Student: Which surface of the target does this nanobody cover?

Tutor: The target is a reactive intermediate/imine deaminase from Microbacteriaceae. The modelled site is mostly loops: a stretch near the N-terminus rich in alanine, proline and glycine, and neighbouring loops from later in the chain. All structures and binding effects here come from calculation rather than experiment.

Student: The target sequence is MTMKPLFTAEAPAPGGAYSQAMLAGDYIFTAGQVGLNPQTGETPADFREEVRQALANLRSVLAEGGADLNDVVRTMCLLTDIGNFAVFNEEYAAAFGEHRPARSTFGIALAGGFTVEIEAIAYTGGR

The starting nanobody, numbered sequentially rather than by an antibody scheme, is QVQLQESGGGLVQAGGSLRLSCAASGSTSGIIAMGWYRQAPGKQRELVAAINDAGLKDYANSVKGRFTISRDNAANTVYLQMNSLKPEDTAVYYCNVQKRIYYLGYNAYWGQGTQVTVSS

The first step is D58Y, in the binder's CDR2. What does Asp58 touch?

Tutor: That is unknown, since the starting design has no reliable placement on the target. With the swap, predicted affinity decreases. The placement stays uncertain, so contacts cannot explain why, and the start remains the current lead.

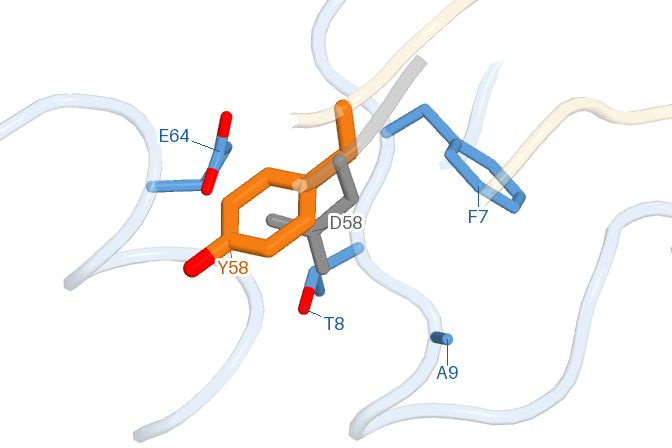
D58Y near target Phe7, Thr8, Ala9 and Glu64, with the old side chain gray, the new one orange and target residues blue. Dashes in these pictures mark polar contacts in a single prediction; the text counts only contacts that most of the models share.

Student: What about Y103D, in CDR3?

Tutor: Tyr103 likewise has no known partners. Predicted binding is essentially unchanged, and the nanobody still does not settle. Tyr103 stays.

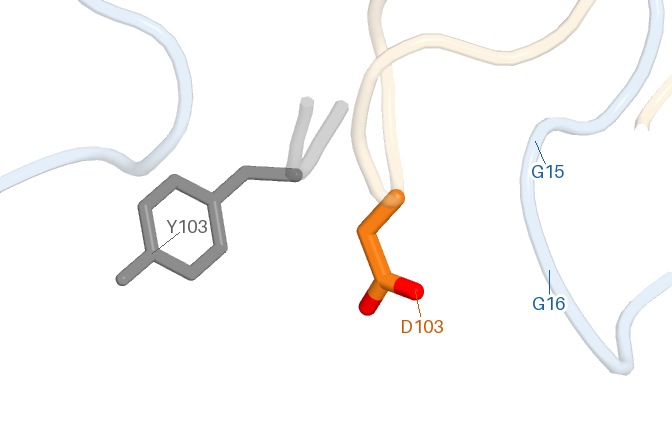
Y103D near target Gly15 and Gly16, with the old binder overlaid on the new pose.

Student: And N52D+L56E, both in CDR2?

Tutor: Neither original residue has assignable contacts. This is a poorer predicted binder and is dropped. Added negative charge might be unwelcome here, but without a dependable pose that is a guess.

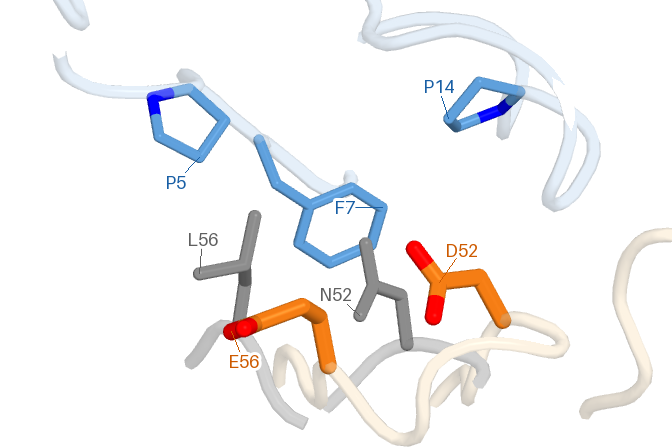
N52D+L56E near target Pro5, Phe7 and Pro14.

Student: Next is Y106D, in CDR3.

Tutor: Tyr106's contacts are also undefined. The modelled interface improves greatly, and this becomes the current lead, now with a credible pose. Yet Asp106 makes no consistent target contact. The effect is presumably indirect, perhaps because an aspartate sits comfortably in water and favors a different loop shape.

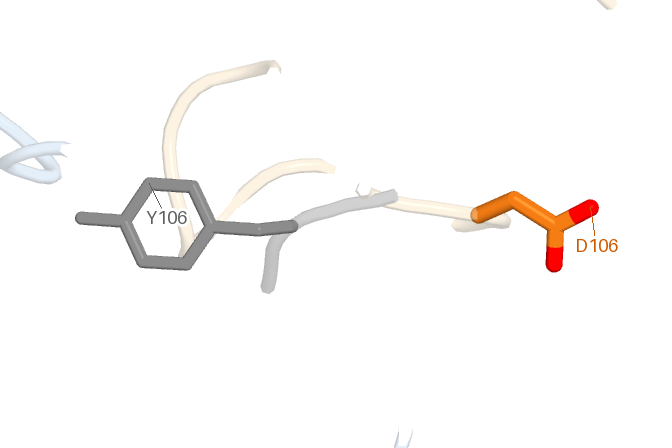
Y106D, with the old binder overlaid on the new pose and no target residue close enough to draw.

Student: What does G105R do next door?

Tutor: Gly105 has no lasting contact with the target. The swap is predicted to diminish binding, so glycine stays. Arg105 does hydrogen-bond to the backbone of target Thr43, and binder Ile101 gains target Leu36, but the loop may need glycine's backbone freedom more than those contacts.

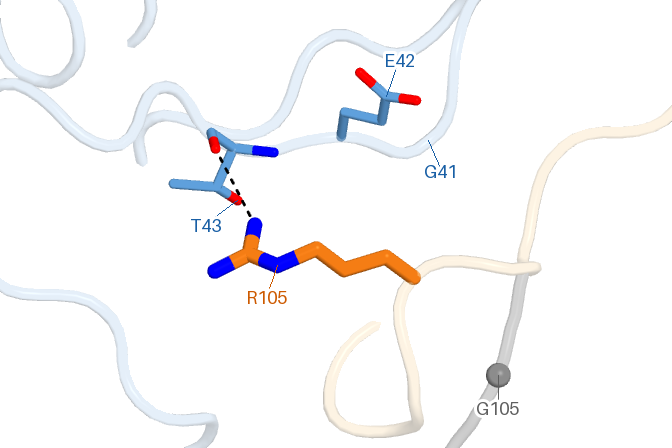
G105R near target Gly41, Glu42 and Thr43.

Student: How about A50R+I101S?

Tutor: Ala50, in CDR2, rests against target Phe7, and Ile101, in CDR3, against target Pro12 and Ala13. Predicted affinity decreases sharply, and the pair is dropped. The nanobody no longer has a dependable pose. Arginine may crowd Phe7, while serine gives up nonpolar bulk; either or both could be responsible.

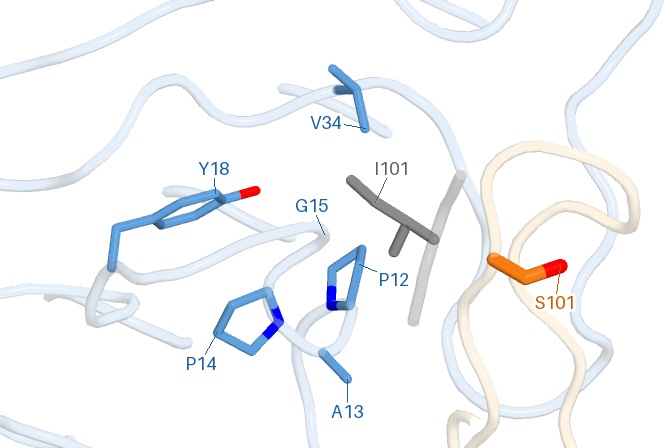
I101S, with the variant overlaid on the earlier pose, near target Pro12, Ala13, Pro14 and Tyr18.

Student: Then comes I32N+A108V.

Tutor: Ile32, in CDR1, lies against target Ala13, and Ala108, in CDR3, against target Thr40. The result is a better predicted binder and becomes the current lead. Asn32 keeps Ala13, while the larger Val108 spans target Gln39, Thr40 and Gly41. Binder Arg100 also gains contact with target Pro14 and hydrogen bonds to the backbones of Pro14 and Gly16. The fit seems closer, though neither swap can take sole credit.

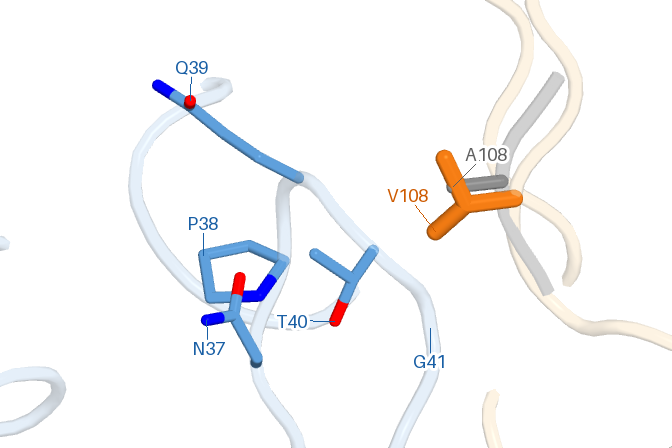
A108V beside target Gln39, Thr40 and Gly41.

Student: What happens with N52T+G105R?

Tutor: Asn52 leans on target Phe7, and Gly105 still has no regular partner. The modelled interface deteriorates badly, so neither is kept. Thr52 retains Phe7, and Arg105 only grazes target Leu36, Gly41 and Glu42. The pose shifts, and despite some new contacts, binder Ala33 loses target Phe7 and binder Tyr37 its hydrogen bond to target Glu10. Arg105 is already suspect on its own, but Thr52 may add to the damage.

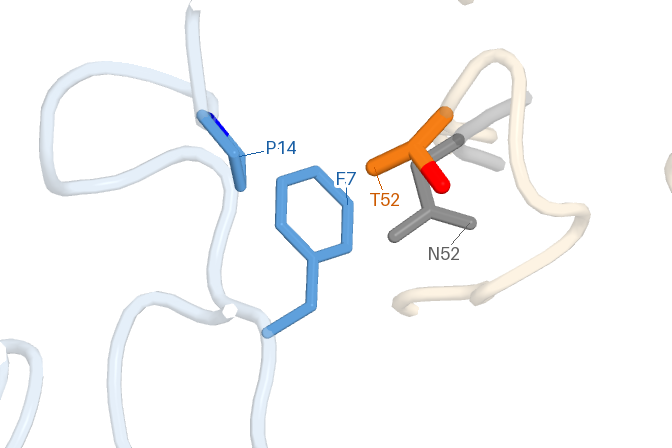
N52T beside target Phe7 and Pro14.

Student: And K99M+R100Y, in CDR3?

Tutor: Lys99 just brushes target Ala13. Arg100 lies along target Pro14 and Gly15, hydrogen-bonding to the Pro14 and Gly16 backbones. Predicted affinity holds about level, and the current lead stands. Met99 remains marginal, and Tyr100 covers Gly15 and Gly16 without those bonds. A new backbone hydrogen bond between binder Ile101 and target Pro14 may compensate.

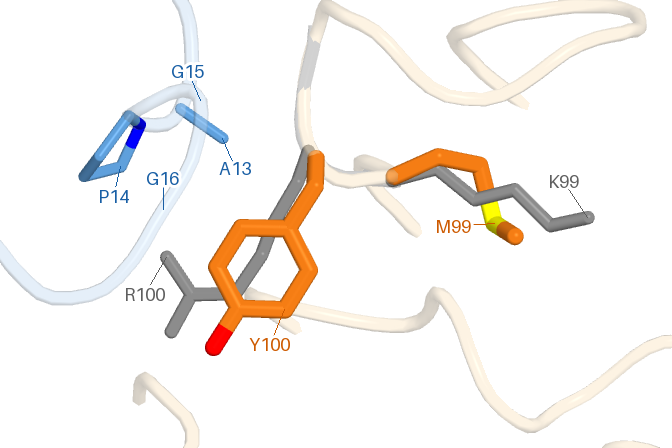
K99M+R100Y along target Ala13, Pro14, Gly15 and Gly16.

Student: What about K57T+V108A?

Tutor: Lys57, in CDR2, only skims target Phe7, while Val108 covers target Gln39 through Gly41. The modelled interface is about as good as before, and the pair is not adopted. Thr57 stays peripheral, and Ala108 reaches only Thr40, but binder Asn107 picks up Gly41. Valine's extra reach therefore looks dispensable, at least in this pairing.

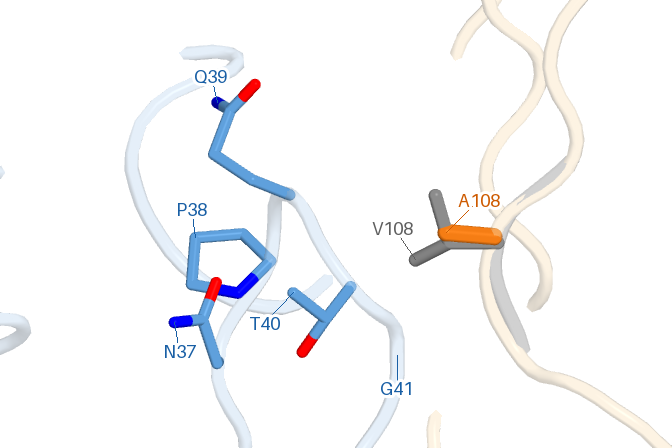
V108A beside target Gln39, Thr40 and Gly41.

Student: Now L104R, in CDR3.

Tutor: Leu104 has no persistent target contact. The variant is a poorer predicted binder, so leucine stays. Arg104 meets target Thr43, Gly113 and Phe114, with hydrogen bonds to the Gly112 and Gly113 backbones. However, binder Tyr102 loses target Gly15, Ala111 and Gly112. The arginine apparently gains its contacts at the expense of more valuable ones.

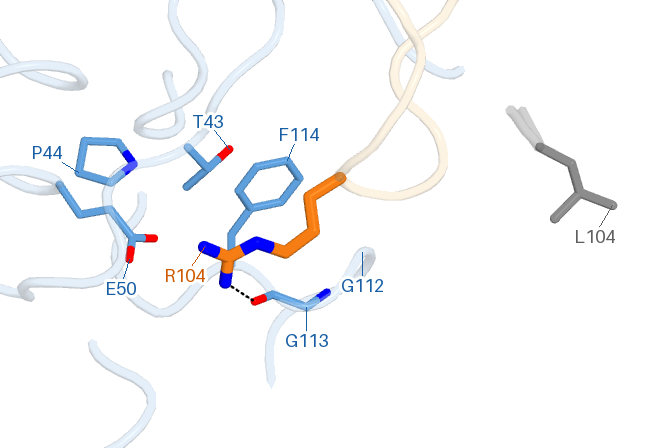
L104R near target Thr43, Gly112, Gly113 and Phe114, with the old binder overlaid on the new pose.

Student: How does Y102D+V108Y fare?

Tutor: Tyr102 nestles among target Gly15, Ala111, Gly112 and Phe114, and Val108 sits on target Gln39 through Gly41. Together the swaps are predicted to diminish binding severely, and they are discarded. Asp102 holds no steady contact, Tyr108 meets target Leu36, Pro38 and Gly41, and binder Tyr37 and Gln98 lose hydrogen bonds. Glycines leave flat backbone exposed, which suits a ring, so losing Tyr102 is a plausible cause. Bulk at 108 may contribute too.

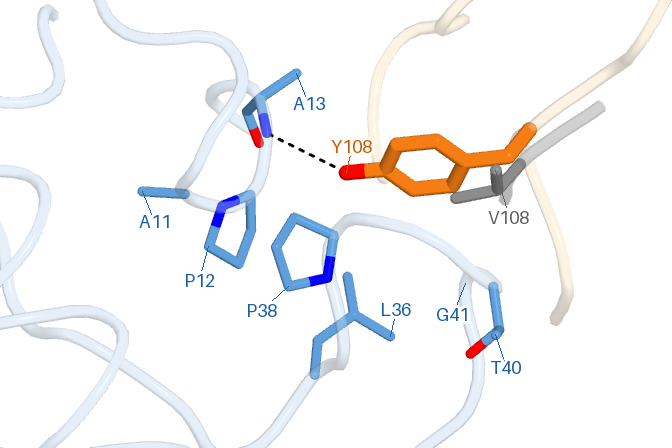
V108Y near target Leu36, Pro38, Thr40 and Gly41.

Student: And N32W+Y103M?

Tutor: Asn32 touches target Ala13, and Tyr103 has only glancing contact with target Gly15. This combination is predicted to boost binding and becomes the current lead. Trp32 spreads across target Phe7, Ala13, Pro14 and Gln20, while Met103 has no stable partner. Binder Ile101 gains a backbone hydrogen bond with Pro14, although binder Gln98 and Arg100 give up theirs to Ala13 and Pro14. The broad ring filling a largely nonpolar patch is the likelier reason, though it is not tested alone.

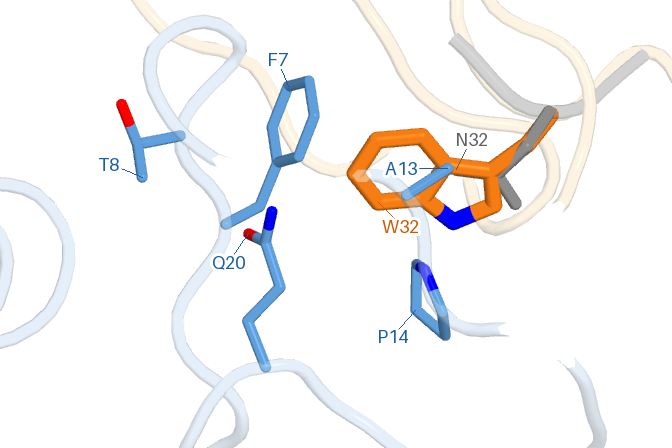
N32W among target Phe7, Ala13, Pro14 and Gln20.

Student: What follows from W32Y+R100E?

Tutor: Trp32 covers that patch, while Arg100 lies on target Pro14 and Gly15 and bonds to the Gly16 backbone. Predicted affinity scarcely moves, so the current lead remains. Tyr32 keeps Phe7, Ala13 and Pro14, and Glu100 only brushes the loop. Another aromatic seems to serve at 32, and positive charge at 100 appears optional, though new contacts from binder Asp58, Gln98 and Ile101 may offset losses.

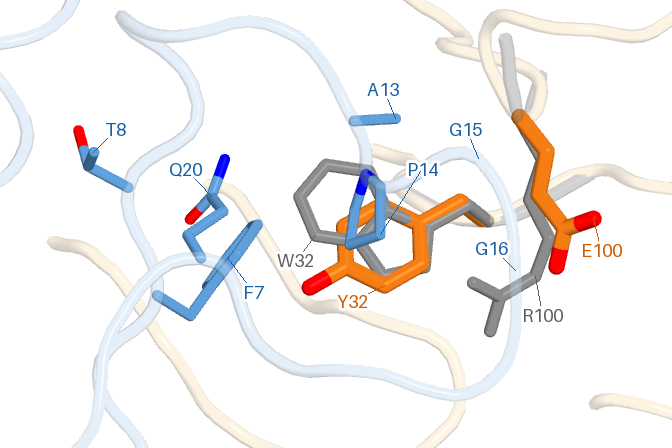
W32Y+R100E near target Phe7, Ala13, Pro14 and Gly16.

Student: And W32R+N52V?

Tutor: Both Trp32 and Asn52 contact target Phe7, with Trp32 also reaching Ala13, Pro14 and Gln20. The modelled interface deteriorates steeply, and the pair is dropped. Val52 keeps Phe7. Arg32 keeps only Ala13 and bonds to the target Gly16 backbone, while binder Arg100 and Ile101 lose their hydrogen bonds to that loop. Arginine may be competing with its neighbours, but valine, branched near the backbone like the earlier threonine, could also fit poorly.

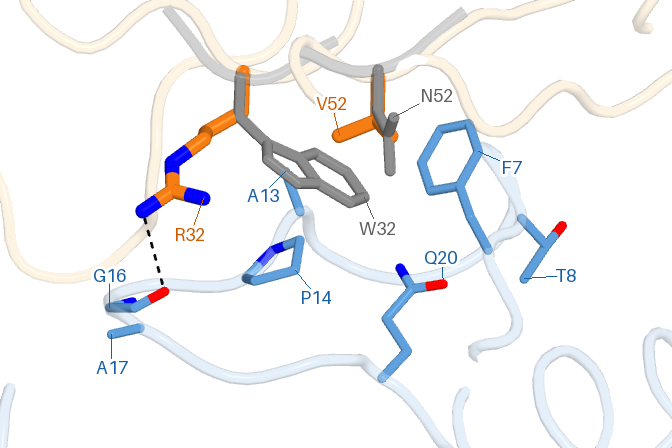
W32R+N52V near target Phe7, Ala13, Pro14 and Gly16.

Student: What about N107L, in CDR3?

Tutor: Asn107 lightly touches target Leu36 and Gly41. Predicted binding stays much the same, and asparagine is retained. Leu107 is just as peripheral, so its greasier side chain probably buries little. Binder Ile101 gains target Pro12 but loses its bond to Pro14, and binder Leu47 loses target Ala9.

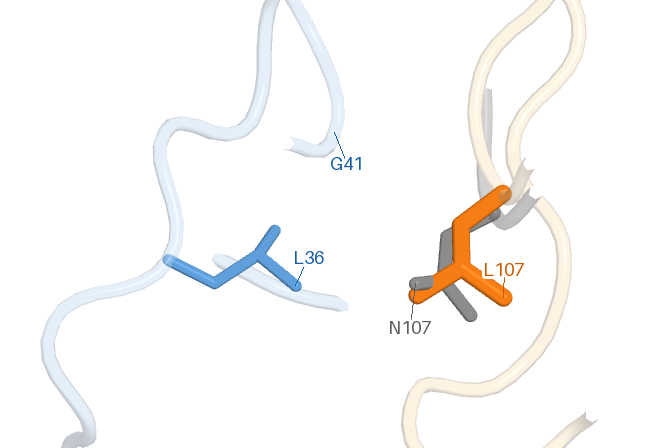
N107L near target Leu36 and Gly41.

Student: Which design is best overall?

Tutor: The one from N32W+Y103M, carrying I32W+Y103M+Y106D+A108V relative to the start. It is a far better predicted binder, with a confidently modelled interface.

Its sequence is QVQLQESGGGLVQAGGSLRLSCAASGSTSGIWAMGWYRQAPGKQRELVAAINDAGLKDYANSVKGRFTISRDNAANTVYLQMNSLKPEDTAVYYCNVQKRIYMLGDNVYWGQGTQVTVSS

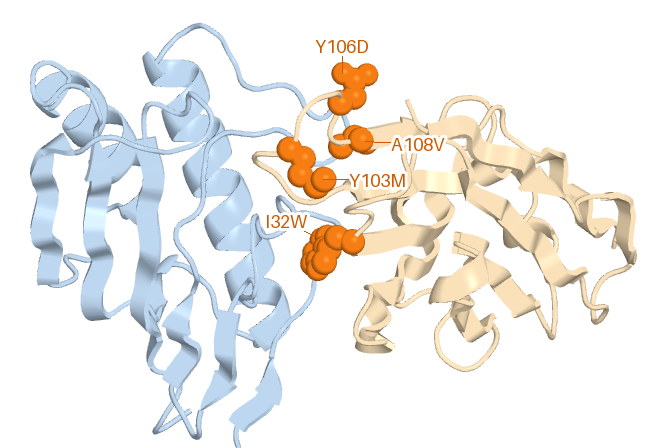
The final complex, with the target pale blue, the binder pale orange and side chains that differ from the start as orange spheres.

Student: So what does this target want from a binder?

Tutor: The predictions favor nonpolar cover for its loops, supported by hydrogen bonds to their backbone. On the binder, that means an aromatic at 32 over target Phe7, Ala13 and Pro14, with Ala33, Ala50, Asn52 and Leu56 also surrounding Phe7. They favor hydrophobic Ile101 against target Ala13, the Tyr102 ring by target Gly15 and Phe114, and a small side chain at 108 by target Thr40. Binder Asp58 and Gln98 bond to the target Ala9 backbone, and the framework's Tyr37 and Trp110 meet target Gln39. Away from direct contact, Gly105 and Asp106 are preferred, possibly for loop shape.

Binder positions 99, 100, 103 and 107 look tolerant. The predictions argue against arginine at 104 or 105 and, less certainly because those swaps come in pairs, against arginine at 32 or 50, replacing Asn52, or small polar residues at 101 and 102.